Antibody Fv variants against a bacterial ester cyclase

The target is a bacterial ester cyclase, possibly a single domain of it, with this sequence: MTESRALRALREAIVLEHMESQNDHDFDTSLNTFPHPRYEIMASGQVLDGVDAVRAYWQRTRAAFPDQRNKVIDVHHADDAVIVEFELQGTHLGSLIGEEVTGRSFKVRMVGFFLFDKDVLVCQRVYGDTATVMAQLGMLKVPEKF

The site spans one face of a helix, a neighbouring strand and nearby loops. The starting binder is an antibody Fv: VH: QVQLQESGPGLVKPSETLSLTCTVSGFSVTYVNVHWVRQAPGKGLEWLGVIKSRGSTDYNTPFTSRLTISVDTSKNQFSLKLSSVTAADTAVYYCARENSQAFDHWGQGTLVTVSS VL: EIVLTQSPDFQSVTPKEKVTITCRASQSVGVYLHWYQQKPDQSPKLLIKHRLVLESGIPSRFSGSGSGTDFTLTINSLEAEDAATYYCQQSDSLPWTFGQGTKLEIK

Folding the sequences together gives this model.
């Protein structure tokens, strides 16, 4: 229990450094939080493996949403993961996938799985609500009732 | 090598405008948020406001009508102006660099006394 | 506005003892709580960010814990150079606020 508490604190420190460096646009710090950068983007099925792929992804998203920021809502611990519920927001000021730029803003709840081998971050797996983002940007009509 | 240094007059008369400059080096002013914080003698720290990397500002509620924070990117300088000062504005004034929502580097501080 | 209340206001401590300082927020600040040390006639110095992340160059005897509304700064085996005033600060909501400070003195 005491050893488990210490490992959880260390893992959470790594995760918080990763997330806040993203808000600072300090991608070097973000990359240094894992020895081999790896992102899994569940909304598209993309796997971004290695420094070049991960950095290019961040550069593309910030070109489209220059003010993108995350805010941690809640943090959960599993045996080999830190799971972060967070809010993501940004303003649509550049094209990401060839779409017409809307100038609208989004704010959406997200989930990040930060996968660990002991105290080593090995992957961030991200679940996003693409439908809500597209609706908020005026690119998709979502039913009022489900 | 990140440095911030405050400068300005140490004495300001009541009802006048307090004007300070924060000169920075070791980082680009276009990519960071810079905050102003003050400390009255023998008292705690009080957050005044921020100028963000994209140029927008946020001010603490009591100062919204009196405070202006600005940046001159060609000089690597941030400025603070506080109008209509009183003795309650006597304090050491700090500029501080934000990194990950914390203040990782602070200037040495400059004491401003409002005489009365 | 989120008020941060530190306890104690003042503490006189013998070297090598364990010291705890608490910070309580008037509403949840989640993980967005930071700790600073300020020695007489000096600028504040960042110790811990996000309640538990030790800043580079800060001795390992310093640690932080807590979340939400209740936070603790711990100095494990106090040294004479740790005599200072300690402040917590929240960045969850504007305006950003500081606690009133905790002054530690060496006996």
């Amino acid at each position: 229990m005491t050893e488990s508490r210490a490992l959880r604190a260390l893992r959470e420190a790594i995760v918080l450094e990763h997330m806040e460096s993203q808000n600072d646009h300090d991608f070097d710090t973000s990359l240094n939080t894992f020895p081999h950068p790896r992102y899994e983007i569940m909304a598209s099925g993309q796997v971004l493996d290695g420094v070049d792929a991960v950095r290019a992804y961040w550069q593309r998203t910030r070109a489209a949403f220059p003010d993108q920021r995350n805010k941690v809502i809640d943090v959960h611990h599993a045996d080999d993961a830190v799971i972060v519920e967070f809010e993501l927001q940004g303003t649509h000021l550049g094209s990401l996938i060839g779409e017409e730029v809307t100038g609208r803003s989004f704010k959406v709840r997200m989930v990040g799985f930060f996968l660990f081998d002991k105290d080593v971050l090995v992957c961030q797996r991200v679940y996003g609500d693409t439908a809500t983002v597209m609706a908020q940007l005026g690119m998709l009509k979502v039913p009022e009732k489900f | 090598q990140v440095q911030l240094q405050e400068s300005g007059p140490g004495l300001v008369k009541p009802s006048e405008t307090l004007s300070l400059t924060c000169t920075v080096s070791g980082f680009s002013v276009t990519y960071v948020n810079v905050h102003w914080v003050r400390q009255a003698p023998g008292k705690g720290l009080e957050w005044l406001g921020v100028i963000k990397s994209r140029g927008s500002t946020d001010y603490n509620t009591p100062f919204t009508s009196r405070l202006t924070i600005s940046v001159d990117t060609s000089k690597n300088q941030f400025s603070l102006k506080l109008s209509s000062v009183t003795a309650a504005d006597t304090a050491v004034y700090y500029c501080a660099r934000e990194n990950s929502q914390a203040f990782d580097h602070w200037g040495q501080g400059t004491l401003v006394t409002v005489s009365s | 506005e989120i008020v941060l209340t530190q306890s104690p206001d003042f503490q006189s401590v013998t070297p090598k003892e364990k010291v705890t300082i608490t910070c309580r927020a008037s509403q949840s600040v989640g993980v967005y709580l930071h700790w600073y040390q300020q020695k007489p006639d000096q600028s504040p110095k960042l110790l811990i960010k996000h309640r538990l992340v030790l800043e580079s160059g800060i001795p390992s005897r310093f640690s932080g814990s807590g979340s939400g509304t209740d936070f603790t700064l711990t100095i494990n085996s106090l040294e004479a150079e740790d005599a200072a005033t300690y402040y917590c600060q929240q960045s969850d909501s504007l305006p950003w606020t500081f606690g009133q400070g905790t002054k530690l003195e060496i006996k």

Binder residues carry H: for the heavy chain or L: for the light chain, and target residues have no prefix. Numbering is sequential along each chain and follows no antibody scheme. All structures and binding outcomes here come from computation, and none has been measured.

At the start, H:S100 and H:Q101 of CDR-H3 hydrogen bond to the helix residues D24 and E20, respectively. CDR-L2 lies along the same helix at E12, A13 and E20. CDR-L1 reaches from L16 to the strand at K71 and V72, and L:D92 of CDR-L3 forms a salt bridge with K71. Each candidate is made from, and compared with, the best design so far, called the parent.

Candidate 1 carries H:N99K in CDR-H3 and ranks far higher than the starting design. The asparagine only grazes D24, whereas the lysine forms a salt bridge with D26 in a target loop. A long, positively charged side chain appears to suit this acidic patch. This candidate becomes the parent.

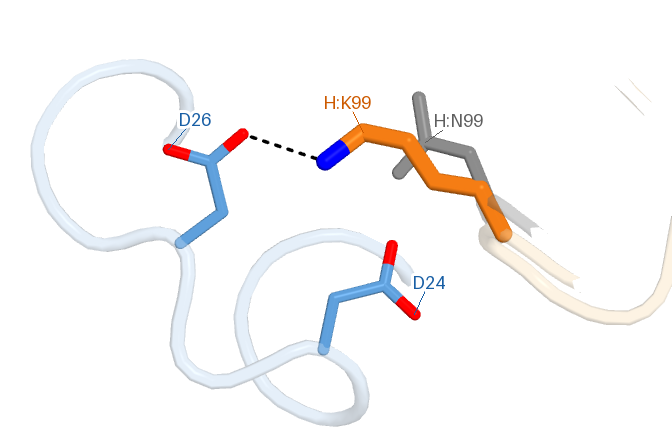
H:N99K is shown near D24 and D26, with the old side chain in gray, the new one in orange and target residues in blue. Here and below, any dashes link polar atoms that lie close in one sampled model; the text follows the consensus of the predictions, so the two can differ.

Candidate 2 combines H:S100D in CDR-H3 with L:L52I in CDR-L2 and is far inferior by the score. The aspartate still rests against E20, but it loses the serine's hydrogen bonds to D24 and brings a negative charge close to E17. The isoleucine keeps contact with E12 and trades A13 for A9. Repulsion and lost hydrogen bonds are plausible causes, although neither mutation is tested alone. The parent is kept.

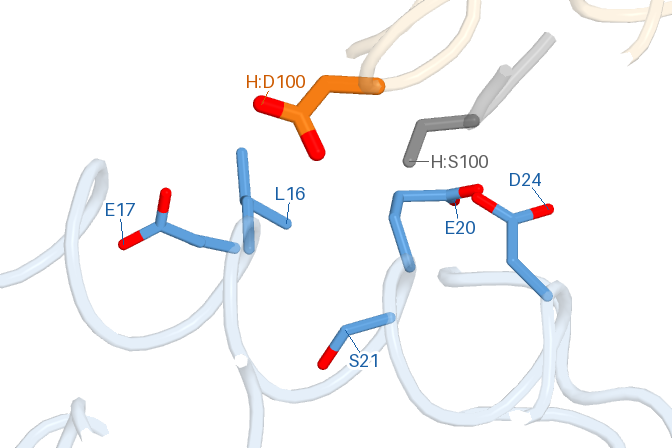
H:S100D is shown with target residues L16, E17, E20, S21 and D24.

Candidate 3, with H:Q101Y and L:L52M, is predicted to destabilize the complex greatly. The tyrosine gives up the glutamine's hydrogen bond to E20 and engages the strand at R69, N70 and K71, while the methionine shifts from A13 toward A9. H:E98 gains a salt bridge with R69, but H:K99 loses its bridge with D26 and H:S100 its bonds to D24. The new strand contacts apparently fail to make up for those losses. Neither mutation is carried forward.

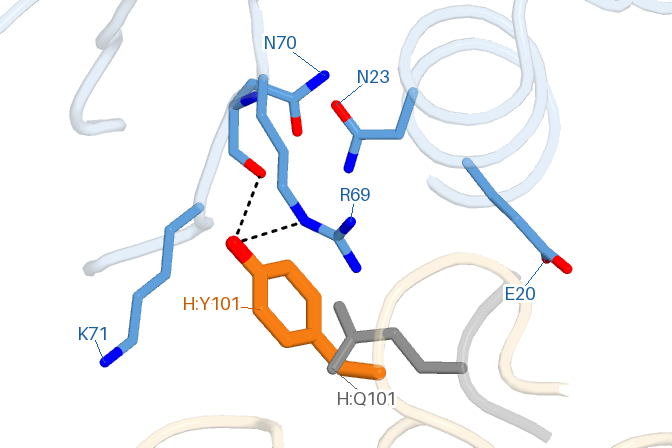
H:Q101Y is shown with E20, N23, R69, N70 and K71 of the target.

Candidate 4 pairs H:K99H with L:V31Q in CDR-L1 and ranks far lower. The histidine lies against D24 and hydrogen bonds to D26, replacing the salt bridge. The glutamine touches V72 as the valine does, but puts a polar group by a hydrophobic residue. Either change could be costly, and the parent stays.

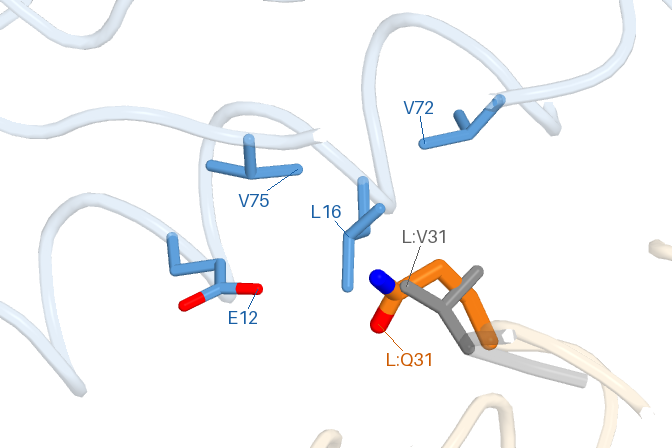
L:V31Q is shown with target residues E12, L16, V72 and V75.

Candidate 5 makes the single mutation L:Y32W in CDR-L1 and is far inferior by the score. The tyrosine lies against K71 and V72 and hydrogen bonds to the V72 backbone. The tryptophan cannot be placed reliably in the model, so its contacts are unknown. Its larger ring, which lacks the hydroxyl, may fit poorly beside the strand. The tyrosine is retained.

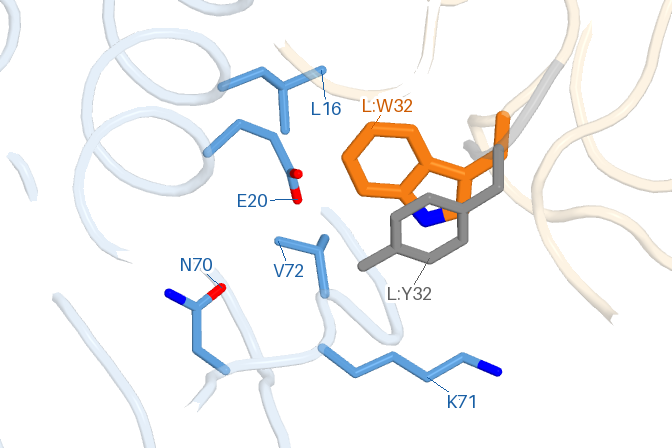
L:Y32W is shown with L16, E20, N70, K71 and V72 of the target.

Candidate 6 introduces L:V53T in CDR-L2 and L:S93D in CDR-L3, and it ranks higher. The threonine keeps the valine's contact with A13 but leaves L16, which L:H50 now touches. L:Y32 gains a hydrogen bond to E20, and L:L52 exchanges A13 for A9. Neither L:S93 nor L:D93 contacts the target consistently. These small rearrangements do not clearly explain the gain, and the credit cannot be divided. Both mutations enter the new parent.

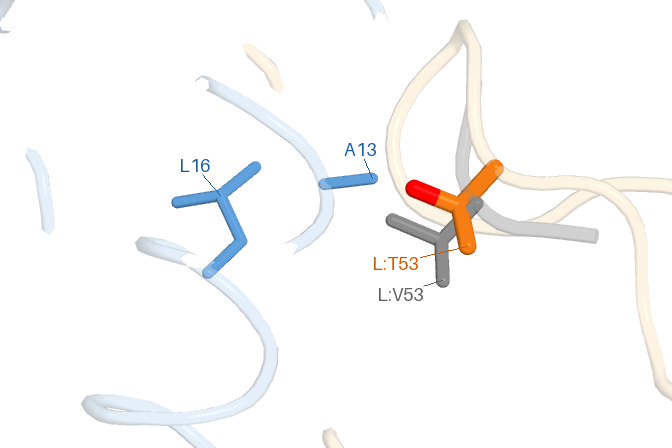
L:V53T is shown beside target residues A13 and L16.

Candidate 7, H:S100A, ranks about level with the parent. The alanine preserves the packing against E20 and the backbone hydrogen bond to D24. The side-chain bond to D24 disappears, as does the bond from L:Y32 to E20, which suggests that neither contributes much. The parent keeps its serine.

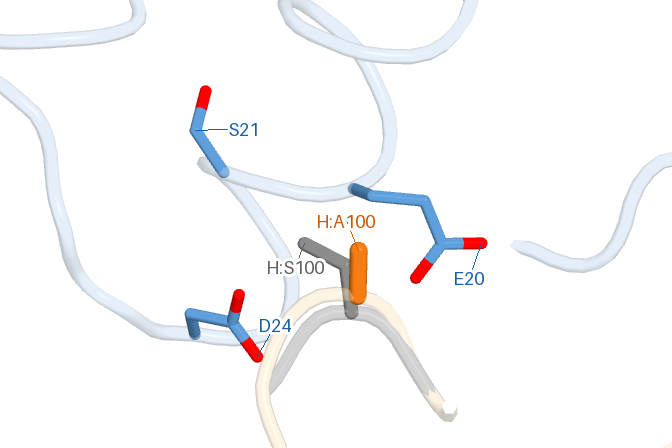
H:S100A is shown with target residues E20, S21 and D24.

Candidate 8 carries H:K99N and is predicted to destabilize the complex. The D26 salt bridge gives way to a glancing contact with D24, and H:E98 now sits close to the like charge of D24. The bond from L:Y32 to E20 is also absent. Together with candidate 1, this points to the value of a positive charge here, and the lysine stays.

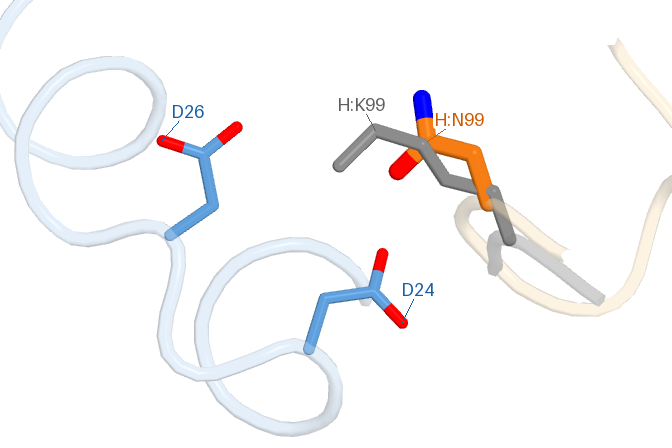
H:K99N is shown near D24 and D26 of the target.

Candidate 9 changes adjacent CDR-H3 residues, H:K99H and H:S100N, and ranks far lower. The histidine only brushes E17, while the asparagine hydrogen bonds to E17 and still lies against E20. Their links to D26 and D24 are gone, and H:Y31 loses contact with H25. The loop seems to slip away from its acidic anchor, though the share of each mutation is unknown. Both are dropped.

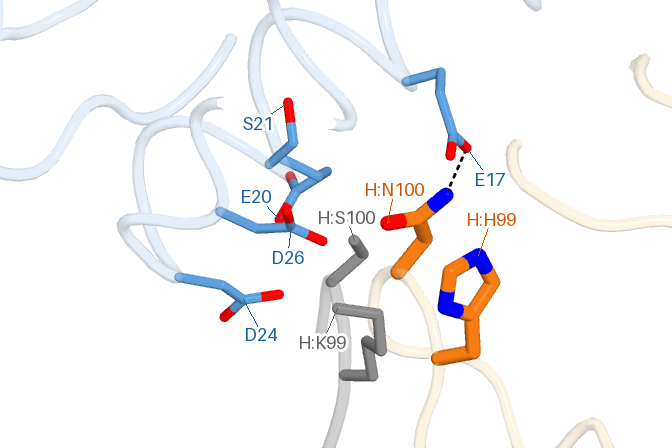
H:S100N and H:K99H are shown with target residues E17, E20, S21, D24 and D26.

Candidate 10, H:K99G, is inferior by the score. Glycine makes only marginal contact with D24 and has no side chain to reach D26, and L:Y32 again loses its bond to E20. The missing salt bridge is the likeliest cause, as with asparagine. The parent is unchanged.

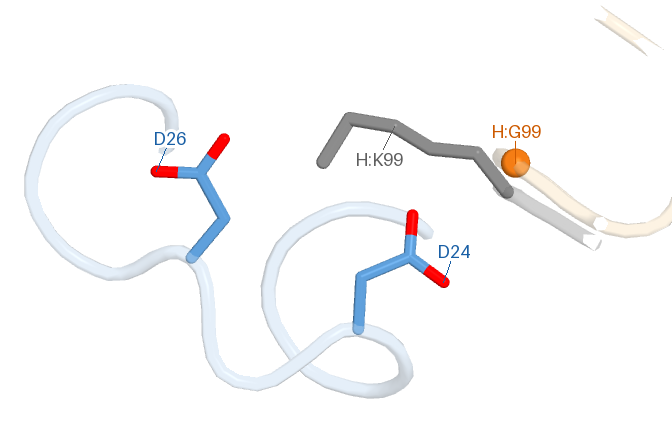
H:K99G is shown with target residues D24 and D26.

Candidate 11 carries H:Q101S and is predicted to stabilize the complex. The serine hydrogen bonds to E20 as the glutamine does, and H:E98 gains a salt bridge with R69. That bridge also appears with tyrosine in candidate 3, so it does not require a small residue or guarantee a gain. The advantage here may be that it forms while the links to D24 and D26 survive. This candidate becomes the parent.

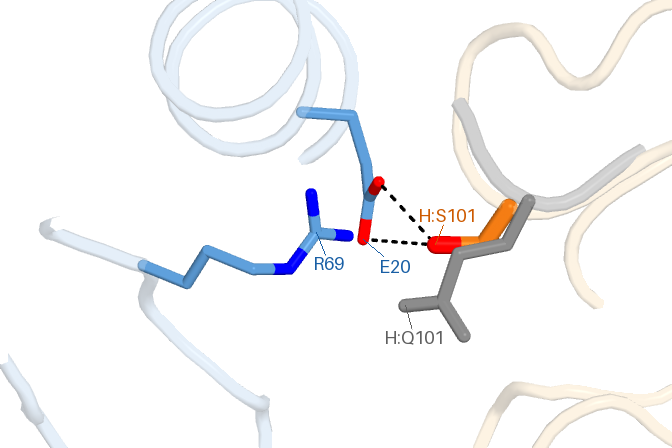
H:Q101S is shown with E20 and R69 of the target.

Candidate 12 combines L:R51F and L:T53S in CDR-L2 and ranks lower. The arginine's salt bridge with E12 is reduced to a faint touch by phenylalanine, and the serine scarcely reaches A13. L:L52 picks up E12 and A13, while L:H50 loses L16. Both the lost charge and the missing methyl group could matter. Neither mutation is kept.

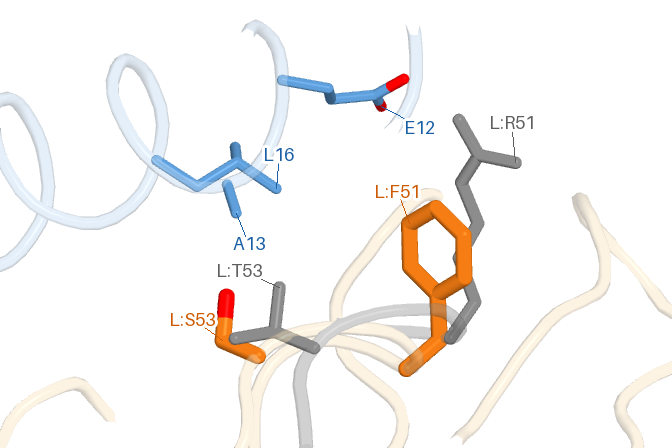
L:R51F and L:T53S are shown with target residues E12, A13 and L16.

Candidate 13, with H:K99Y and L:T53M, is inferior by the score. The tyrosine lies against D24 and D26 and hydrogen bonds to D26. The methionine extends past A13 to L16 and E17, while L:V31 loses L16. The wider packing may be a poor exchange for the lysine's salt bridge, but the methionine could also be responsible. The parent stands.

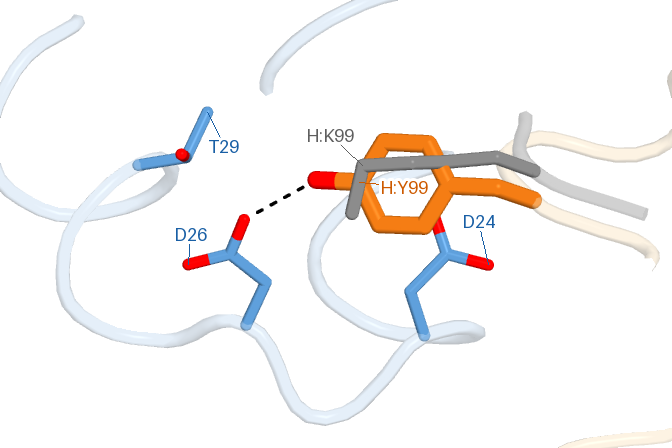
H:K99Y is shown with target residues D24, D26 and T29.

Candidate 14, H:K99R, is roughly equivalent by the score. The arginine keeps the salt bridge with D26 and also rests against that residue, while L:V31 loses contact with L16. This suggests that the position depends on charge and reach more than on exact shape. The lysine remains in the parent.

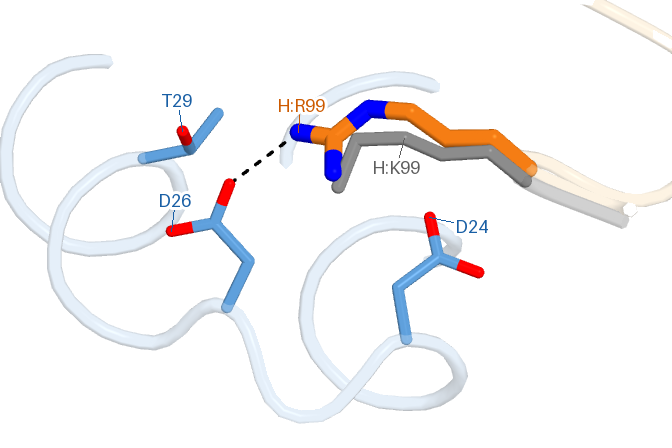
H:K99R is shown near D24, D26 and T29 of the target.

Candidate 15 pairs H:Y31L in CDR-H1 with L:Y32N and is predicted to destabilize the complex. The leucine maintains contact with H25. The asparagine keeps the hydrogen bond to the V72 backbone but lacks the ring's packing against K71 and V72. L:V31 and L:T53 also lose their helix contacts, while new contacts appear at P66, R69 and E20. Lost aromatic packing is a reasonable explanation, though the paired mutations leave it unproven. Both tyrosines stay.

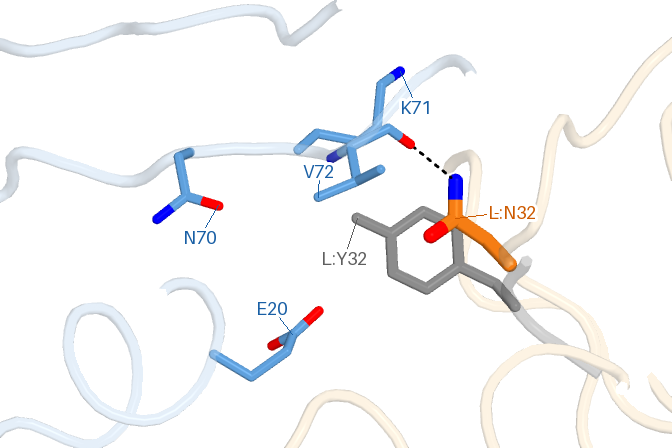
L:Y32N is shown with target residues E20, N70, K71 and V72.

Candidate 16 carries H:R54Y in CDR-H2 and ranks about the same as the parent. Either side chain lies against the loop residue D67. The arginine forms no salt bridge there, which may be why its charge is dispensable. The parent is retained.

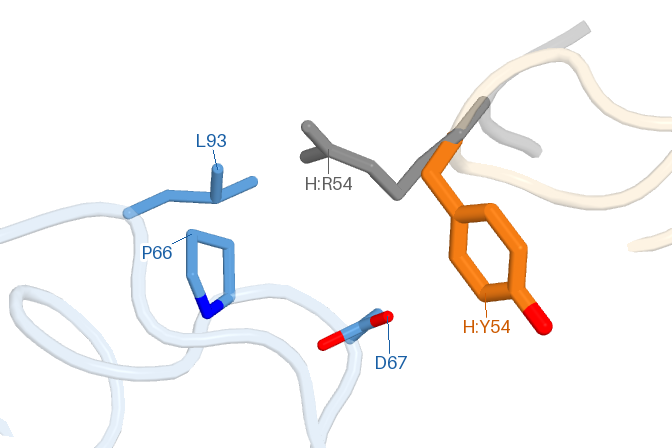
H:R54Y is shown with P66, D67 and L93 of the target.

Candidate 17 combines L:R51M with L:T53W and ranks far lower. The methionine loses the E12 salt bridge and makes no lasting contact, while the tryptophan covers L16 as well as A13. As in candidate 12, removal of the arginine accompanies a drop, but the bulky tryptophan may contribute too. Neither mutation is adopted.

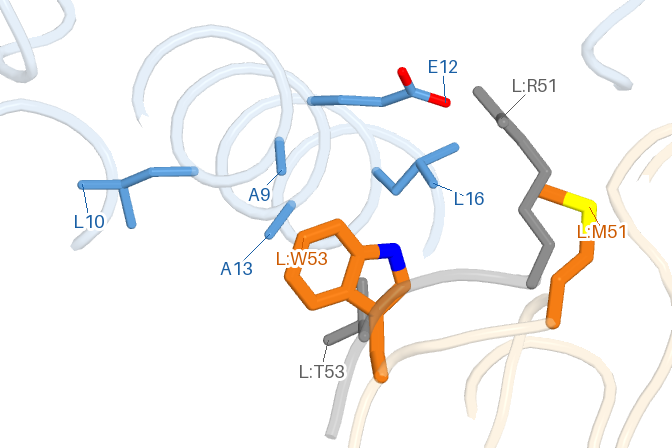
L:T53W and L:R51M are shown with target residues A9, L10, E12, A13 and L16.

The best design overall is candidate 11, which carries H:N99K, H:Q101S, L:V53T and L:S93D. It ranks far higher than the start, and its interface is predicted with confidence. Its sequence is: VH: QVQLQESGPGLVKPSETLSLTCTVSGFSVTYVNVHWVRQAPGKGLEWLGVIKSRGSTDYNTPFTSRLTISVDTSKNQFSLKLSSVTAADTAVYYCAREKSSAFDHWGQGTLVTVSS VL: EIVLTQSPDFQSVTPKEKVTITCRASQSVGVYLHWYQQKPDQSPKLLIKHRLTLESGIPSRFSGSGSGTDFTLTINSLEAEDAATYYCQQSDDLPWTFGQGTKLEIK

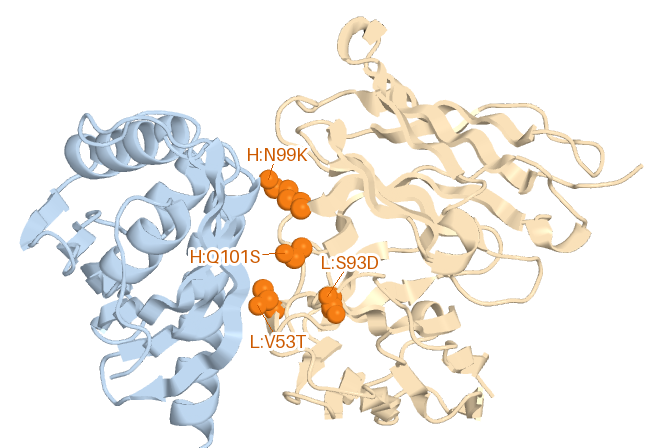
The whole final complex is shown with the target in pale blue, the binder in pale orange and the side chains that differ from the start as orange spheres.

Against this target, the predictions favor matching charges around a closely packed centre. The clearest preference is for lysine or arginine at H:99, facing D26. Serine or alanine serves at H:100, where the backbone bonds to D24, and serine is preferred to glutamine at H:101, facing E20. The best model also pairs H:E98 with R69 and L:D92 with K71, although neither binder position is varied.

In the light chain, the predictions favor tyrosine at L:32, which offers both packing and a hydrogen bond to the strand. Evidence from paired mutations, which is less certain, supports arginine at L:51 opposite E12, valine at L:31 by L16 and V72, and a compact threonine at L:53 against A13. They argue against neutral residues at H:99 and tryptophan at L:32 and, more tentatively, against an acid at H:100 beside the acidic helix or added packing that comes at the cost of the salt bridges to D26 and E12.